An antibody Fv against a Synechococcus DUF3368 protein

The surface covered by this antibody was a patchwork of helix, strand and loop on a DUF3368 domain-containing protein from an unclassified Synechococcus. Its helices presented both acidic and basic side chains, with aromatic rings on the strands nearby.

Target sequence: MPVMIDYDKLHGKLSMSKLLSIEPAPLRKLLKAGLRRGASPQELNVVIVDQFKWSPDSEEARRLLGHLKDIGWLVFEQERWKTHF

The starting Fv, with its heavy chain (HC) and light chain (LC) variable domains: VH: EVQLQESGPSLVKPSQTLSLTCSVTGDSVERRGWSWIRKFPGNKLEYMGYILGYGSSYYHPSLKSRISITRDTSKNQYYLQLNSVTTEDTATYYCARYGLQYWGQGTSVTVSS VL: DIVLTQSPATLSVTPGDSVSLSCRASQSVGTSLHWYQQKSHESPRLLIKYANELMSGIPSRFSGSGSGTDFTLSINSVETEDFGMYFCQQSLIRLSTFGGGTKLEIK

All structures and binding effects here were computed rather than measured. Numbering runs sequentially along each chain, without an antibody numbering scheme. Binder residues carry HC or LC, and all others belong to the target.

At the start, the HC lay over the loop from His11 to Lys13 and the stretch from Lys69 to Gly72. The LC covered Arg62, Lys69 and the strand surface around Phe76. Each design was made from, and compared with, the best one so far, called the reference.

The first mutation was HC L52N, at a CDR-H2 leucine that rested against Gly72. Introducing it sharply lowered the predicted affinity, and the starting design remained the reference. The variant could not be placed reliably on the target. Glycine leaves its backbone open to close packing, and a polar amide was probably a poor substitute for leucine there.

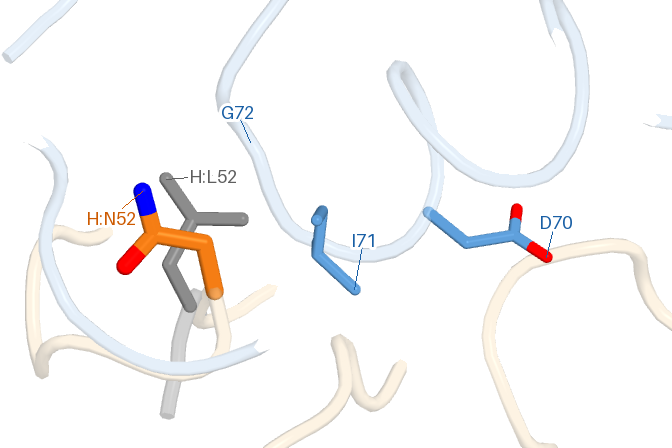
HC L52N overlaid on the reference pose near Asp70, Ile71 and Gly72, with the old side chain gray, the new one orange and target residues blue. Throughout, dashed lines are the polar contacts of just the one model drawn; the text goes by what most predictions agree on, which may be fewer bonds.

The next design paired LC T31G with LC R94Y. LC Thr31 only grazed Arg62, whereas LC Arg94, in CDR-L3, lay against Val75, formed a salt bridge with Glu77 and hydrogen-bonded to His84. The effect was a large drop in predicted affinity, and neither mutation was kept. No dependable pose emerged. Losing the charge opposite Glu77 is a plausible cause, but the glycine could also have loosened CDR-L1.

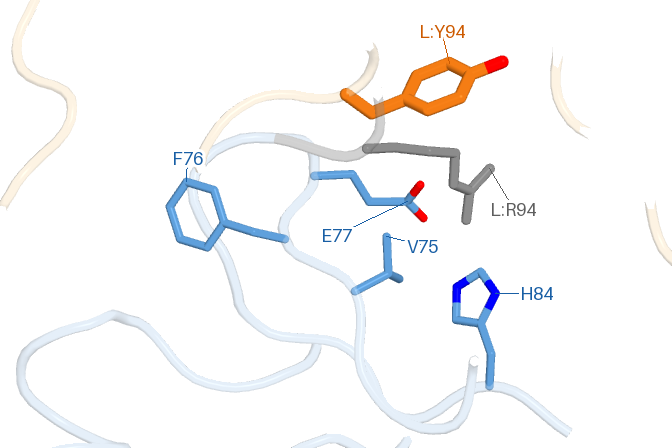
LC R94Y overlaid on the reference pose near Val75, Phe76, Glu77 and His84.

HC Y98H changed a CDR-H3 tyrosine that leaned on Lys69 and Asp70. This design was predicted to bind more tightly and became the reference. The histidine kept only the Asp70 contact, and elsewhere LC Ile93 eased away from Phe76. A smaller polar ring may sit more comfortably beside a carboxylate, although the contacts alone did not explain the gain.

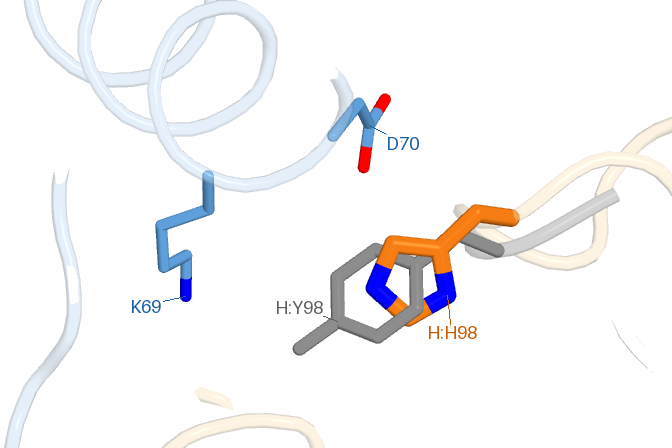
HC Y98H beside Lys69 and Asp70.

One position along, HC G99R put an arginine in place of a glycine that just brushed Asp70. Introducing it lowered the modelled affinity, so the glycine stayed. The arginine settled against Gly66 and made no salt bridge with Asp70. A nearby acid is of little use without the right geometry, and the added bulk may have crowded the loop.

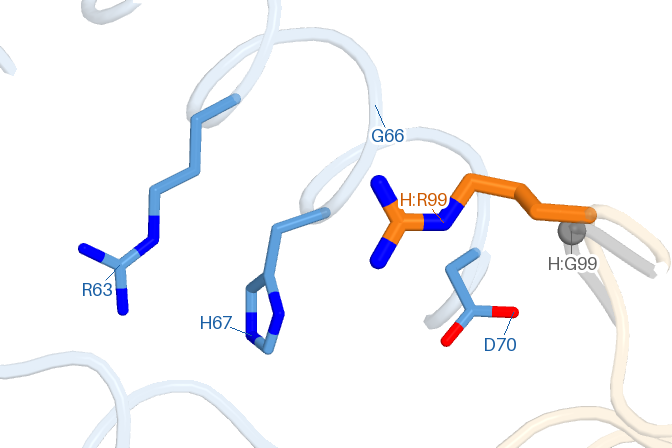
HC G99R with Arg63, Gly66, His67 and Asp70.

LC E53K reversed a charge in CDR-L2. The glutamate lay against Arg62 and formed a salt bridge with it, but also sat close to the like charge of Glu59. The reversal reduced predicted affinity and was dropped. The lysine contacted Glu59 without forming a salt bridge, and no longer touched Arg62. Pairing with the arginine was apparently worth more than relief from the acidic neighbour.

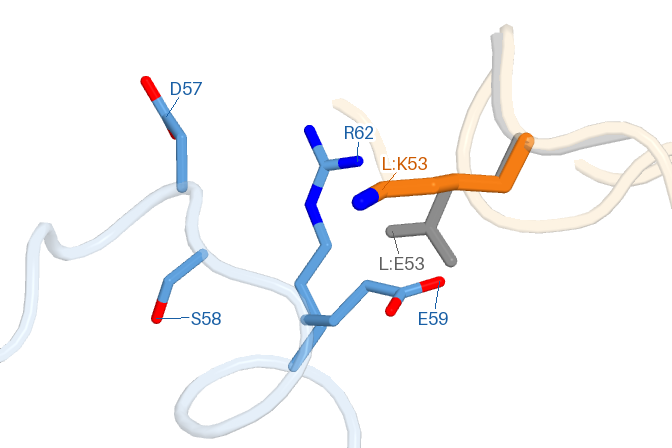
LC E53K with Asp57, Ser58, Glu59 and Arg62.

HC Y54R and LC S32D came together. HC Tyr54 covered Gly12 and Lys13, while LC Ser32, in CDR-L1, scarcely reached Lys69. Predicted binding was about level with the reference, which stayed in place. The arginine retained Lys13, lost Gly12 and hydrogen-bonded to the Ile71 backbone, and the aspartate formed a salt bridge with Lys69. Either both mutations mattered little or their effects cancelled.

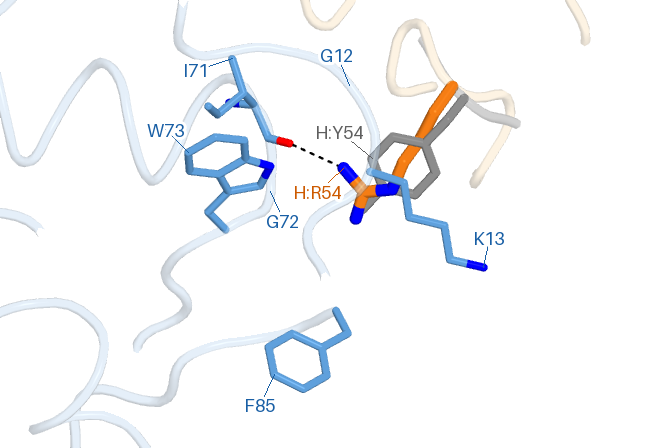
HC Y54R with Gly12, Lys13, Ile71, Gly72, Trp73 and Phe85.

LC S32D was then made alone, replacing the same serine at the fringe of Lys69. Introducing it raised the predicted affinity, and it was carried forward. The salt bridge appeared again, and turning a marginal contact into a charge pair probably accounted for the gain. By comparison, HC Y54R seems to have offset that benefit, perhaps by trading a flat ring for a positive charge beside Lys13.

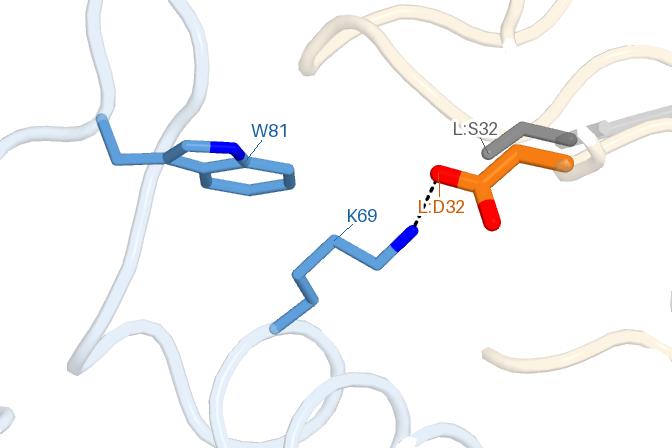
LC S32D near Lys69 and Trp81.

LC L92Y enlarged a CDR-L3 leucine that nestled against Phe76 and Trp81. The result was a steep fall in computed affinity, and the leucine was retained. The complex was too uncertain for its contacts to be read. The space beside those rings may accept a compact aliphatic group but not a longer, rigid phenol.

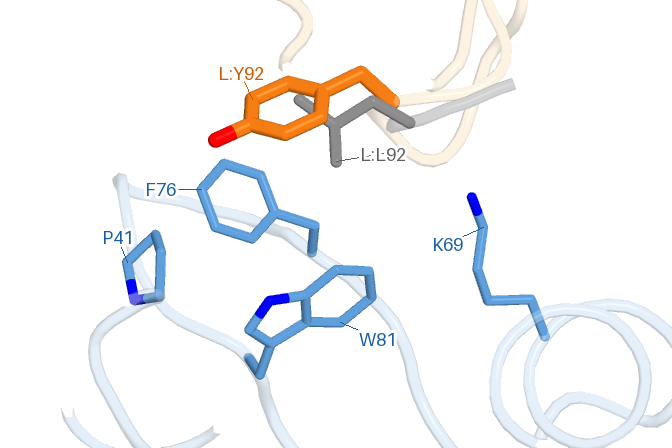
LC L92Y with Pro41, Lys69, Phe76 and Trp81.

LC G30F added a ring in CDR-L1, where the glycine had made no consistent contact with the target. This design was expected to bind more tightly and took over as the reference. The phenylalanine lay against Pro41 and Phe76, presumably burying nonpolar surface and extending the patch already covered by LC Leu92.

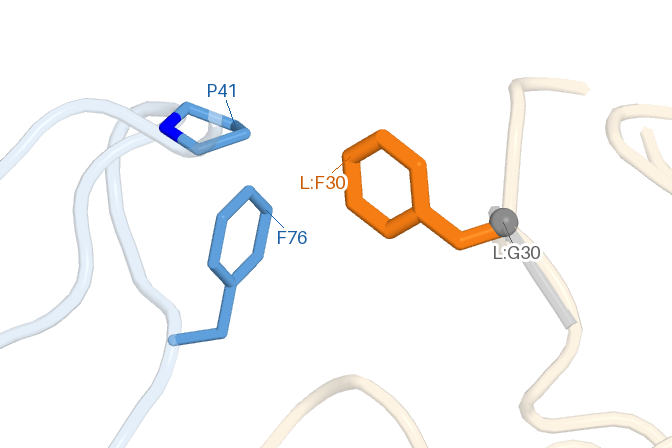
LC G30F beside Pro41 and Phe76.

LC F30E then exchanged that ring, with its contacts to Pro41 and Phe76, for a carboxylate. Introducing the glutamate greatly lowered predicted affinity, so the phenylalanine stayed. The new side chain still reached Pro41 but lost Phe76, and a hydrogen bond that LC Thr31 had by then formed with Arg62 also disappeared. This fitted the idea of a site that rewards hydrophobic cover and tolerates charge poorly.

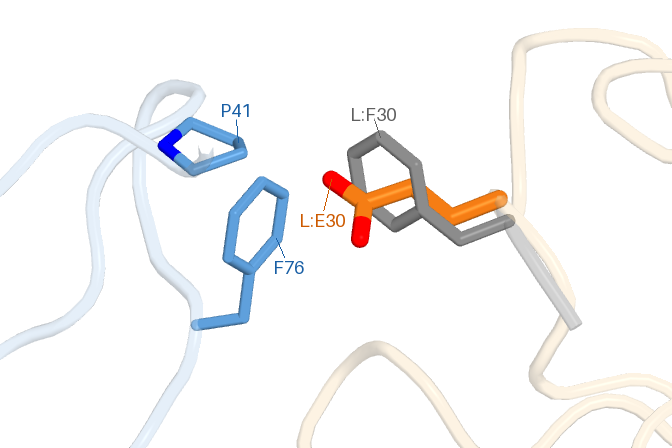
LC F30E beside Pro41 and Phe76.

HC L52F returned to the CDR-H2 leucine, which now touched both Ile71 and Gly72. The mutation weakened modelled binding and was not kept. The phenylalanine held those contacts and added Asp70, so touching more of the target was no guarantee of improvement. Together with the asparagine result, this suggested that both the nonpolar character and the shape of leucine mattered.

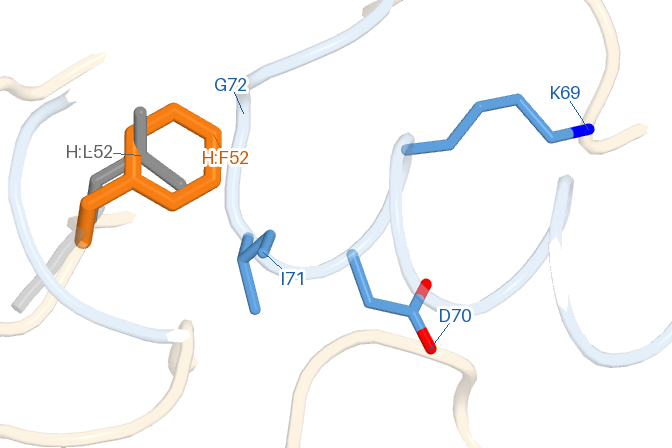
HC L52F with Lys69, Asp70, Ile71 and Gly72.

HC E30T altered a CDR-H1 glutamate that had no lasting contact with the target. The design was predicted to be on a par with the reference and did not replace it. The threonine found no regular partner either. A backbone hydrogen bond between HC Gly33 and Asp70, seen in the starting design, returned without evident benefit. The side chain probably lay too far out to matter much.

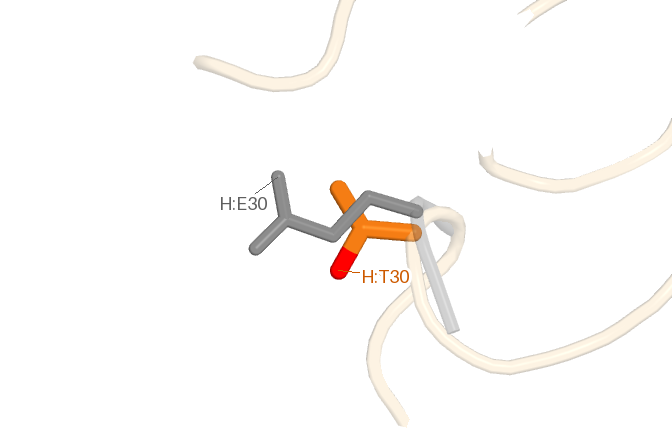
HC E30T, with no target residue close enough to be drawn.

LC Y50N was combined with LC L92V. LC Tyr50, in CDR-L2, lay along Arg62 and hydrogen-bonded to its backbone, and LC Leu92 spanned Phe76 and Trp81. Introducing the pair cut predicted affinity severely, and both were discarded. The asparagine still touched Arg62 but lacked the hydrogen bond, the valine no longer reached Trp81, and LC Thr31 lost its bond to Arg62. Both replacements may have been too short, though their shares of the loss could not be separated.

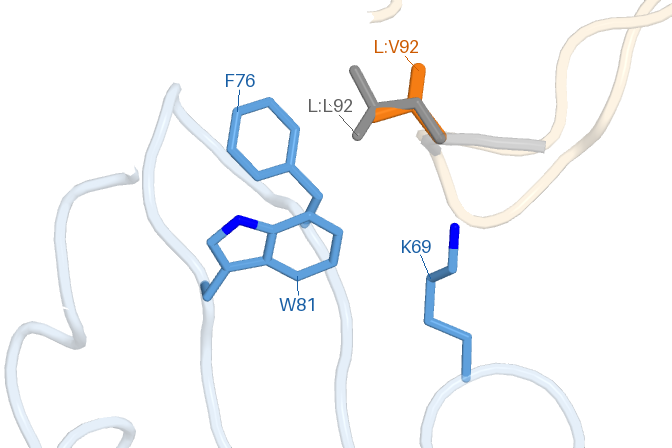
LC L92V with Lys69, Phe76 and Trp81.

LC Y50Q changed only the tyrosine that lay along Arg62 and bonded to its backbone. Its effect was to lower the expected affinity, leaving the reference unchanged. Like asparagine, glutamine kept contact with Arg62 but lost the hydrogen bond, and the LC Thr31 bond went too. LC Glu53 was no longer close to Glu59, which evidently did not compensate. The tyrosine likely helped organize the residues around Arg62.

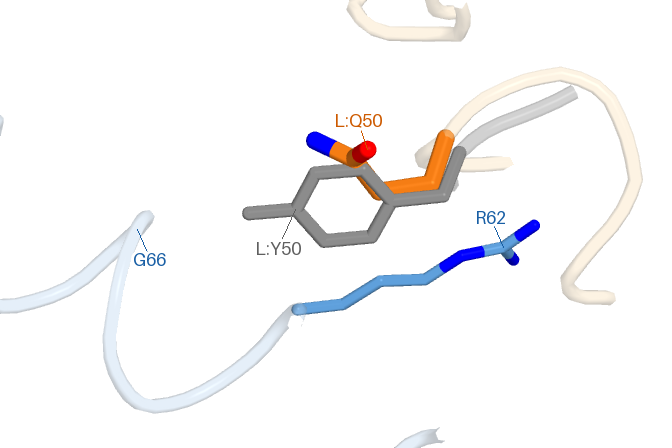
LC Y50Q near Arg62 and Gly66.

HC L100K and LC I93T altered the third CDR of each chain. HC Leu100 had no persistent target contact, and LC Ile93 only skimmed Phe76. This design was predicted to bind more tightly and became the reference. The lysine came just within reach of Asp70, and the threonine still only skimmed Phe76. Attraction toward Asp70 or less exposed hydrophobic surface might have helped, but such faint contacts did not explain the gain or single out either mutation.

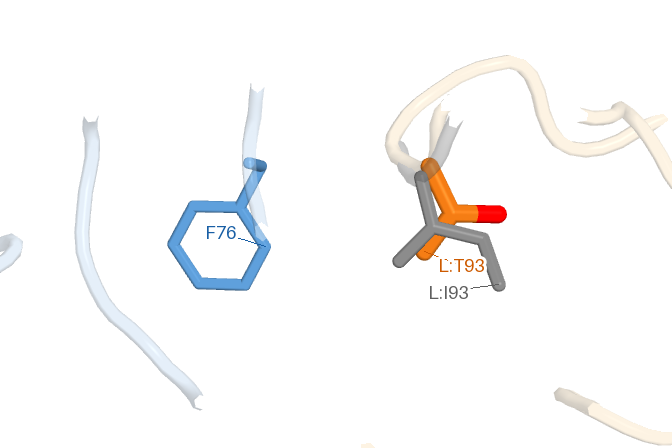
LC I93T beside Phe76.

HC G99L came with LC S91N. HC Gly99 lightly touched Asp70, and LC Ser91 hydrogen-bonded to Lys69 through its own backbone. Introducing the two lowered computed affinity, and neither was adopted. The asparagine preserved the backbone bond, and the leucine pressed against Lys69. Elsewhere, the HC Gly33 bond to Asp70 reappeared, and LC Glu53 shifted its packing from Glu59 to Arg62. Crowding at HC position 99 would agree with the earlier arginine result, although the asparagine may also have contributed.

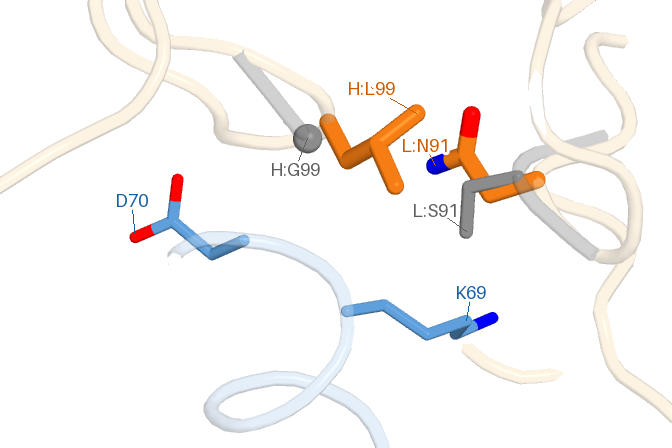
LC S91N and HC G99L around Lys69 and Asp70.

HC R31H replaced a CDR-H1 arginine that rested on His11 and hydrogen-bonded both to it and to the Asp8 backbone. The mutation left predicted affinity essentially unchanged, and the reference stood. The histidine kept the packing against His11 but neither hydrogen bond, and HC Arg32 lost a bond to His67. Those bonds may have contributed little, as often happens where water can take their place.

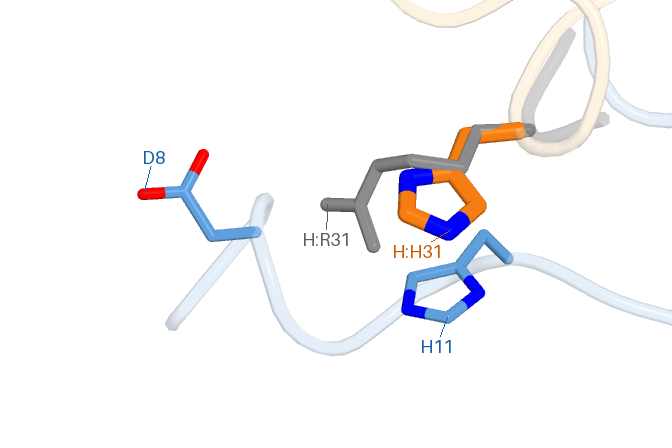
HC R31H beside Asp8 and His11.

The best design overall carried HC Y98H and L100K with LC G30F, S32D and I93T. It was predicted to bind far better than the starting Fv, and its interface was modelled with confidence.

Final sequence: VH: EVQLQESGPSLVKPSQTLSLTCSVTGDSVERRGWSWIRKFPGNKLEYMGYILGYGSSYYHPSLKSRISITRDTSKNQYYLQLNSVTTEDTATYYCARHGKQYWGQGTSVTVSS VL: DIVLTQSPATLSVTPGDSVSLSCRASQSVFTDLHWYQQKSHESPRLLIKYANELMSGIPSRFSGSGSGTDFTLSINSVETEDFGMYFCQQSLTRLSTFGGGTKLEIK

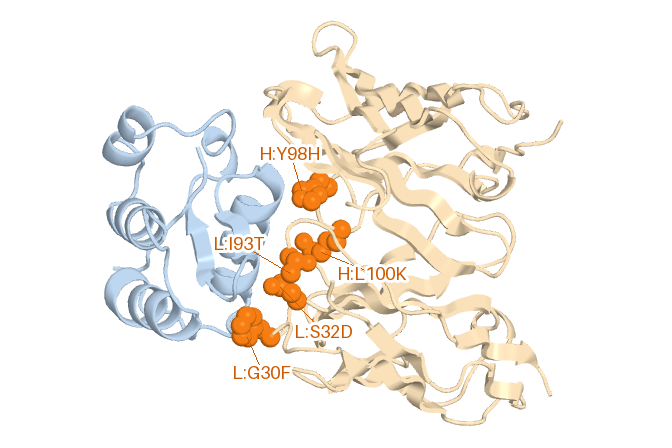
The whole final complex, with the target pale blue, the binder pale orange and the side chains that differ from the start as orange spheres.

The predictions favored a binder that covers the target's aromatic patch with well-fitted hydrophobic groups and pairs the charges beside it. That meant LC Phe30 against Pro41 and Phe76, and LC Leu92 against Phe76 and Trp81. They favored acids at LC 32 and LC 53, facing Lys69 and Arg62 respectively, with LC Tyr50 alongside Arg62. LC Arg94 opposite Glu77 also looked worth keeping, though it was never changed alone. On the HC they favored leucine at 52, histidine over tyrosine at 98, glycine at 99 and probably tyrosine at 54. HC Lys100 and LC Thr93 were supported only as a pair, while HC 30 and 31 tolerated the substitutions tried.

The predictions argued against an acid at LC 30, a lysine at LC 53, amide side chains at LC 50 or HC 52, aromatic rings in place of the leucines at LC 92 and HC 52, and bulk at HC 99. Added size was favored where it reached uncovered nonpolar surface, and disfavored where a leucine already fitted.